User: The target is a protein annotated as a nitrite transporter, possibly just one domain of it. Where does this 66-residue minibinder sit on it?

Target: MFNQDKYLSVRWLKGGRAYPELDCFGIVNEVRRDLGLHEWPDFAGVTKDSGGLNREARKLMLSLQRCEPCEGAGVACYSGSTVTHVGVVVVLNGRLHVAECNPKSNVSFTPVAQFVRRFVKVEFWK

Starting design: QNLTQEDRDFLGNTLLALKYEYGGPPSSWTRDMIRDEVRLKFEPNPDADIRITPEQAVDILYAATR

Computed backbone of the complex, before any changes:
């Protein structure tokens, strides 16, 4: 059972990779670890501000496959052709949600339909 | 219709939202359900370079899901 309540303590930190201080990349591996899935590369030092998020997300995608939303899938969110945000899919009360970590709101869990509305393009990868 | 890549991405992402909001089959989606989802997609994306209008998007999606 995925422990949603663990993430109430998370605070967003640029470049955060160690619970409870995580950024959008950091939450992906923390959730995957909690789900018993293998971790993806940590990309230490990569942040949204550096322009590295898009570059490293696309490098990771070379080793992954596009998929339908499913537990543990990575989520790529685009502005134009650029990946600007990432998250990870979890199951809460039998429904697929996206877990994401943002500066002010910290961790949120959003049903997939509601989440994909926020962007022109959202992709799922595993 | 000559759709840009951004138009196609918008339409595809709207289909994804419809699928996870309503389920399937796509032929069960009424024009009003599609219009609602198109509106919900445009509202948070006011700066997106989408060339088609909301009603054009509805027409395309409704025709494509019959």
């Amino acid at each position: 059972m995925f422990n949603q309540d663990k993430y109430l303590s998370v605070r967003w930190l640029k470049g955060g990779r160690a619970y409870p201080e995580l950024d959008c990349f950091g939450i992906v591996n923390e959730v995957r670890r909690d789900l018993g899935l293998h971790e993806w590369p940590d990309f230490a030092g990569v942040t949204k501000d550096s322009g590295g998020l898009n570059r490293e997300a696309r490098k990771l995608m070379l080793s992954l496959q596009r998929c339908e939303p499913c537990e543990g899938a990575g989520v790529a969110c685009y502005s134009g052709s650029t990946v600007t945000h990432v998250g990870v899919v979890v199951v809460l009360n039998g429904r697929l949600h996206v877990a994401e970590c943002n500066p002010k709101s910290n961790v949120s869990f959003t049903p997939v339909a509601q989440f994909v509305r926020r962007f022109v393009k959202v992709e799922f990868w595993k | 219709q000559n759709l840009t890549q951004e138009d196609r991405d918008f339409l595809g992402n709207t289909l994804l939202a419809l699928k996870y909001e309503y389920g399937g089959p796509p032929s069960s989606w009424t024009r009003d359900m599609i219009r609602d989802e198109v509106r919900l997609k445009f509202e948070p994306n006011p700066d997106a370079d989408i060339r088609i209008t909301p009603e054009q998007a509805v027409d395309i999606l409704y025709a494509a899901t019959r």

Expert: The site centres on a target helix bearing V112, A113, V116 and R117, and continues through loop residues F119 and V120 into a strand with K121, V122 and F124. Target E68, P69 and L96 lie alongside. The binder meets this surface with its first two helices and a loop. All structures and outcomes here are computed rather than measured, so real binding may differ.

User: What does L16I in the binder's first helix do?

Expert: It gives a predicted loss. Binder L16 rests against target P69 and F124, whereas isoleucine, which branches nearer the backbone, meets V116 instead. That may be a poor exchange in this setting, and the starting sequence remains the working design.

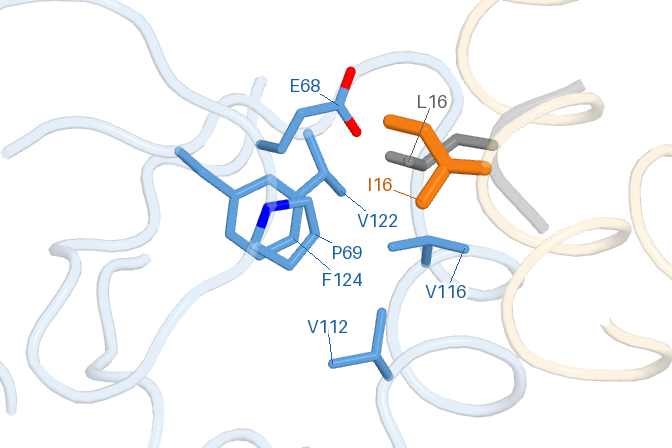
L16I near target P69, V116 and F124, with the old side chain gray, the new one orange and target residues blue. Only one of the repeated predictions is pictured each time, with dashes for its possible hydrogen bonds; only those that persist from model to model count as bonds in the text.

User: And D32S, in the second helix?

Expert: Predicted affinity is much lower. Neither side chain keeps in contact with the target. Binder P44 parts from target R118, but the contacts don't explain so large an effect.

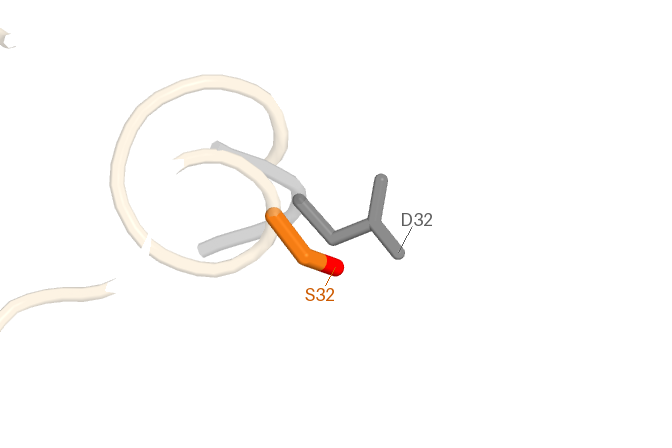
D32S, with no target residue near enough to draw.

User: What about E37L in the same helix?

Expert: This is predicted to be very harmful. Binder E37 forms a salt bridge with target R117, and the variant cannot be placed reliably on the target. Leucine has no charge to offer the arginine, which is a likely cause.

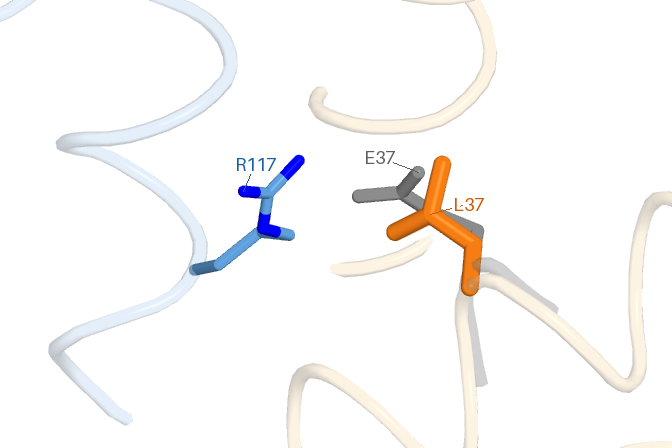
E37L beside target R117.

User: Suppose L16I is combined with L40W in the second helix.

Expert: The pair brings a predicted gain and becomes the working design. Binder I16 again meets target V116, and W40 lies against target R117, as leucine does. Binder N13 gives up hydrogen bonds to the target backbone at V116, F119 and V120, while binder K41 gains one at V116. Since L16I alone is unfavorable, the credit goes to adding tryptophan, whose broad ring may suit arginine's flat, charged end.

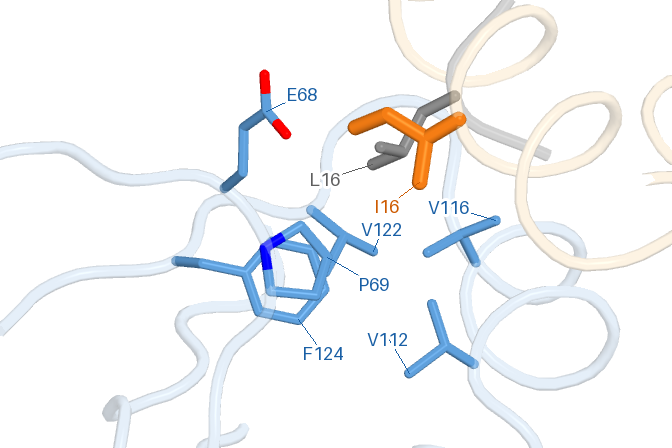
L16I among target P69, V112, V116 and F124.

User: How does N45Y, in the binder's loop, fare?

Expert: It is predicted to impair binding. Tyrosine keeps asparagine's hydrogen bond to the target backbone at R117 and adds one at F119. Binder N13 regains backbone bonds nearby while binder K41 loses some, so the contacts give no clear reason for the result.

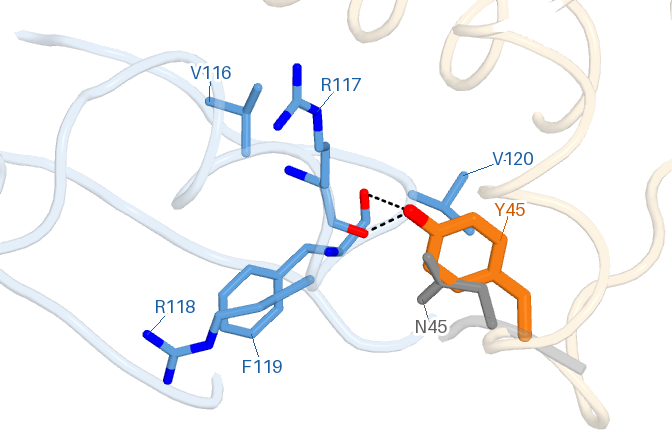
N45Y beside target R117, F119 and V120.

User: What happens with F10R in the first helix plus E37H?

Expert: There is a large predicted loss. Binder R10 leans on target V120, which phenylalanine only grazes, but H37 drops the salt bridge to target R117, and binder N13 leaves target K121 and V122. The missing bridge would fit with E37L, though neither mutation is isolated here.

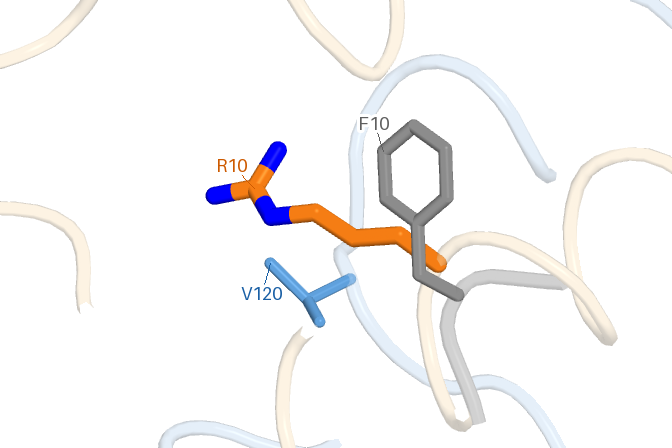
F10R next to target V120.

User: And D9Y in the first helix?

Expert: It is predicted to be harmless, but no better, so D9 stays. Both side chains lie against target K121, and tyrosine adds a hydrogen bond to target E123. An extra contact need not bring an advantage.

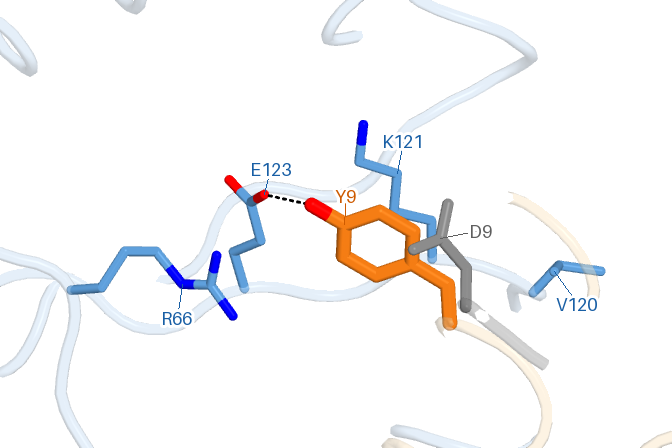
D9Y near target K121 and E123.

User: What about D9M with W40E?

Expert: Predicted affinity falls sharply, and the binder's position becomes uncertain. The mutations replace side chains touching target K121 and R117. Glutamate could pair with arginine in principle, yet may be a poor substitute for the ring's surface. Methionine could also be responsible.

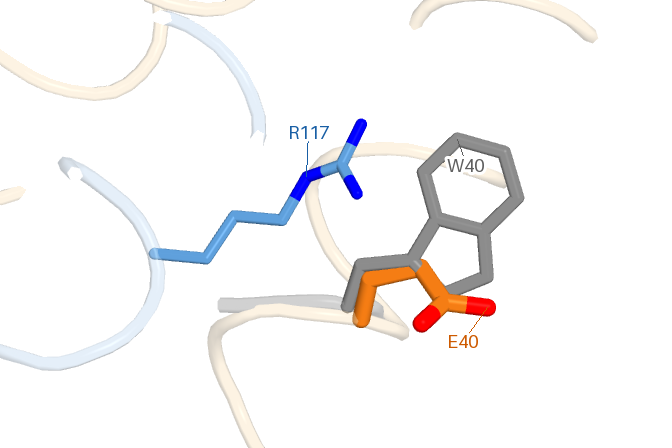
W40E by target R117, with the variant overlaid on the working design's pose.

User: How do Y20L in the first helix and N45L do together?

Expert: They are predicted to impair binding severely, leaving no trustworthy arrangement. Binder Y20 nestles among target P69, L96, V112 and A113, and N45 bonds to the backbone of target R117. Leucine is smaller than tyrosine and lacks asparagine's polar amide, so either mutation could matter.

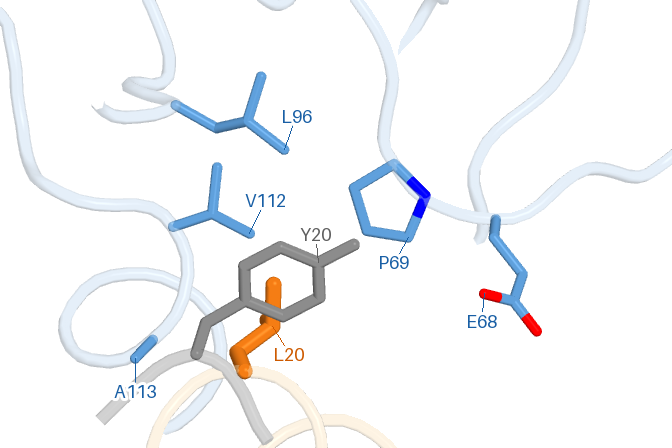
Y20L among target P69, L96, V112 and A113.

User: What comes of F10L with N13Q, both in the first helix?

Expert: The combination is predicted to be very harmful, and it is unclear where this variant sits. In the working design, binder F10 only brushes target V120, while N13 touches target K121 and V122 and hydrogen-bonds to the V122 backbone. Glutamine keeps the amide but holds it one carbon farther out, which may spoil a close fit against the backbone. A contribution from F10L cannot be excluded.

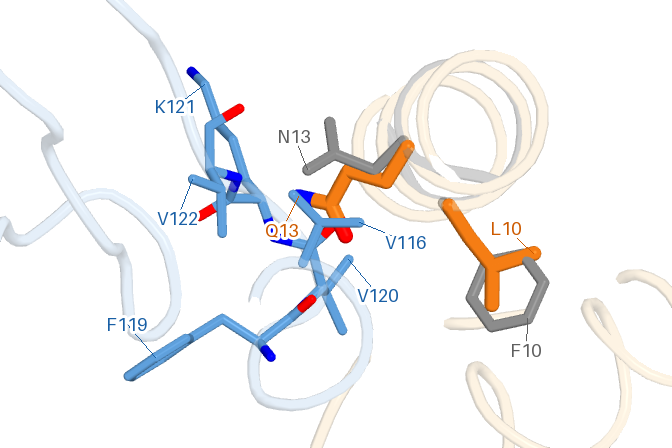
N13Q and F10L near target V116, V120, K121 and V122, with the variant overlaid on the working design's pose.

User: And Y20F alone?

Expert: It produces a large predicted loss. Phenylalanine still touches target P69, L96 and V112 but not A113, and binder I16 leaves target V116. Binder A17 now meets A113, and binder D9 forms a salt bridge with target K121, without making up the difference. Tyrosine's hydroxyl may help seat the ring, although no hydrogen bond from it is apparent.

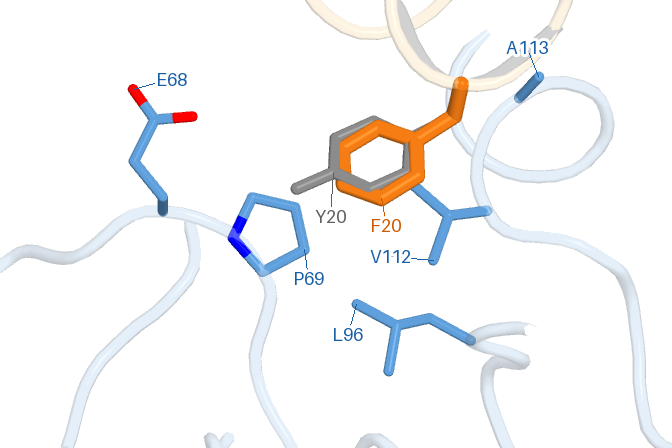
Y20F among target P69, L96, V112 and A113.

User: What about I16M with its neighbour A17W?

Expert: Predicted affinity is far lower, and no dependable placement emerges. Binder I16 rests on target V116, and the small A17 just reaches target A113 and V116. There may be too little room between the helices for tryptophan, though the effect cannot be separated from that of the methionine.

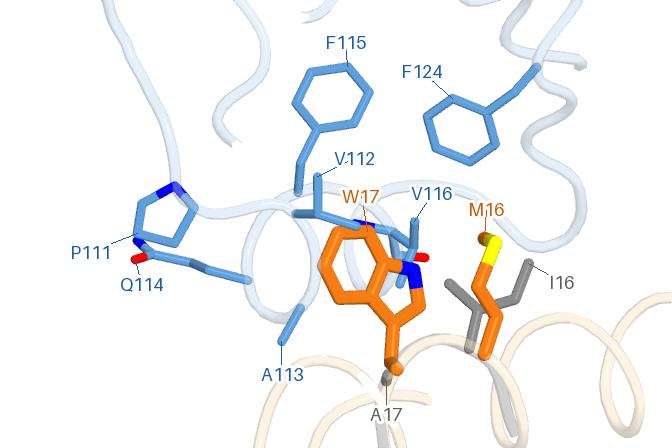
A17W and I16M near target V112, A113, V116 and F124, with the variant overlaid on the working design's pose.

User: What does K41M in the second helix do?

Expert: It is predicted to improve binding, and joins L16I and L40W in the working design. Binder K41 hydrogen-bonds to the target backbone at V116, F119 and V120, whereas methionine lies against target R117. Binder N13 recovers its backbone bonds at target V116 and F119 and loses the one at V122. One reading is that lysine and asparagine compete for the same stretch of backbone. Methionine would leave it to N13 while avoiding a positive charge next to the target's arginine.

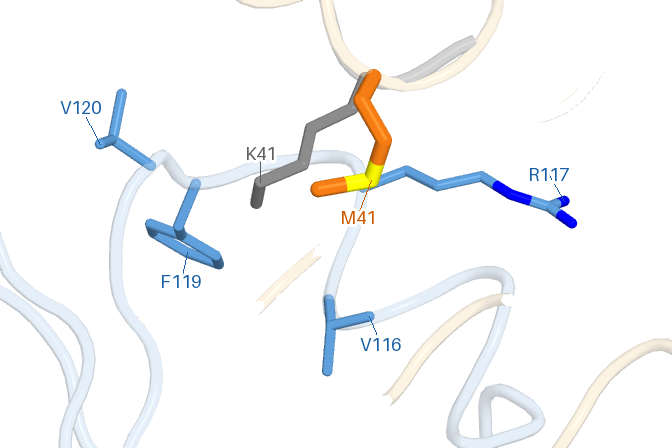
K41M beside target V116, R117, F119 and V120.

User: How does I16A with E37S fare?

Expert: The result is a large predicted loss, with the binder's location in doubt. Binder I16 now touches target V116 and F124, and alanine is probably too short to do the same. Serine cannot replace the salt bridge from binder E37 to target R117. Either mutation could be at fault, but the outcome agrees with the other variants lacking E37.

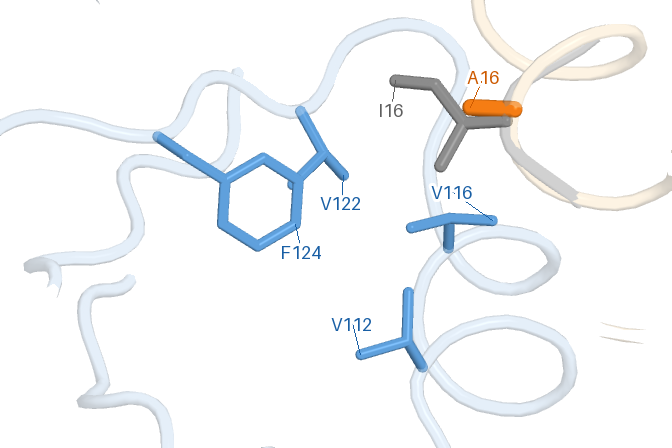
I16A near target V112, V116, V122 and F124, with the variant overlaid on the working design's pose.

User: And R39E in the second helix?

Expert: Predicted affinity is lower. Neither arginine nor glutamate makes a lasting contact with the target here, so the interface offers no explanation. Reversing the charge might disturb the binder's own structure.

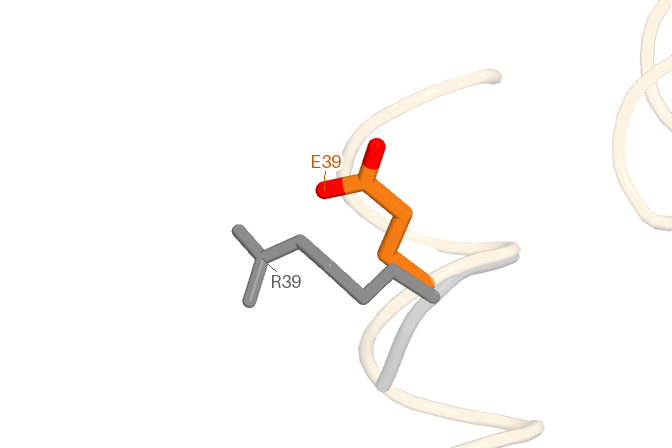
R39E, with no target residue near enough to draw.

User: What happens with D9Q and E21G in the first helix?

Expert: They are predicted to impair binding greatly, and the variant has no convincing position on the target. Binder D9 lies against target K121, and binder E21 supplies a second salt bridge to target R117. Glycine removes that charge and tends to weaken helices. Since position 9 tolerates tyrosine, E21G is the likelier cause, though it is not tested alone.

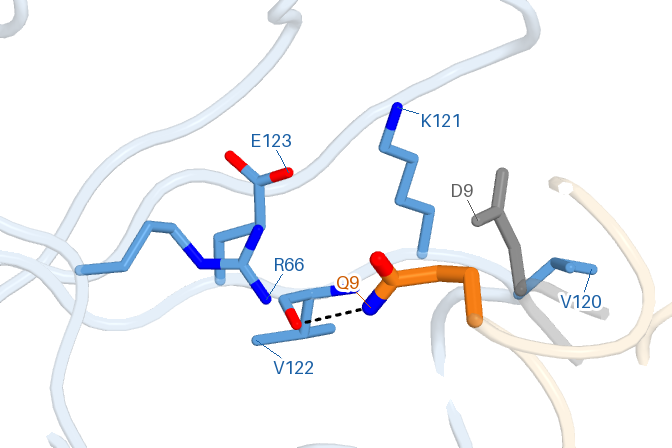
D9Q near target V120, K121, V122 and E123.

User: Which design is best overall?

Expert: The one carrying L16I, L40W and K41M. Its predicted affinity is much higher than that of the starting design, and its interface is modelled with confidence.

Final design: QNLTQEDRDFLGNTLIALKYEYGGPPSSWTRDMIRDEVRWMFEPNPDADIRITPEQAVDILYAATR

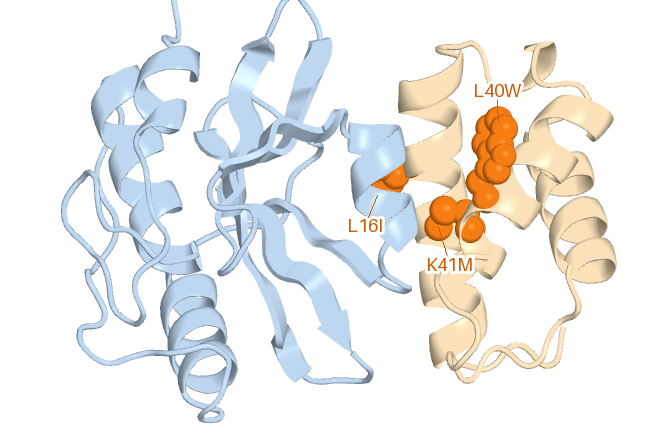
The whole final complex, with the target pale blue, the binder pale orange and the side chains changed by L16I, L40W and K41M as orange spheres.

User: So what does this target want from a binder?

Expert: The predictions favor surrounding target R117, with glutamates at binder positions 21 and 37 to pair with its charge, and large uncharged side chains, W40 and M41, to lie against it. They also favor short amides at binder N13 and N45, which hydrogen-bond to the target backbone between V116 and V120.

On the hydrophobic side of the site, binder position 20 prefers tyrosine against target P69, L96, V112 and A113, and even phenylalanine is a poor substitute. Binder I16 covers target V116 and F124, but isoleucine is carried forward only alongside W40 and is not shown to be better than leucine. Binder K19 pairs with target E68, though its importance is untested, and binder position 9 accepts tyrosine as well as aspartate.

The predictions argue against removing the glutamates that face target R117, and against lysine at position 41 when methionine is an option. Paired mutations suggest, less firmly, avoiding a longer amide at 13, bulk at 17 and an acid at 40. Binder D32 and R39 are also best kept, since mutations there bring predicted losses even though neither steadily touches the target.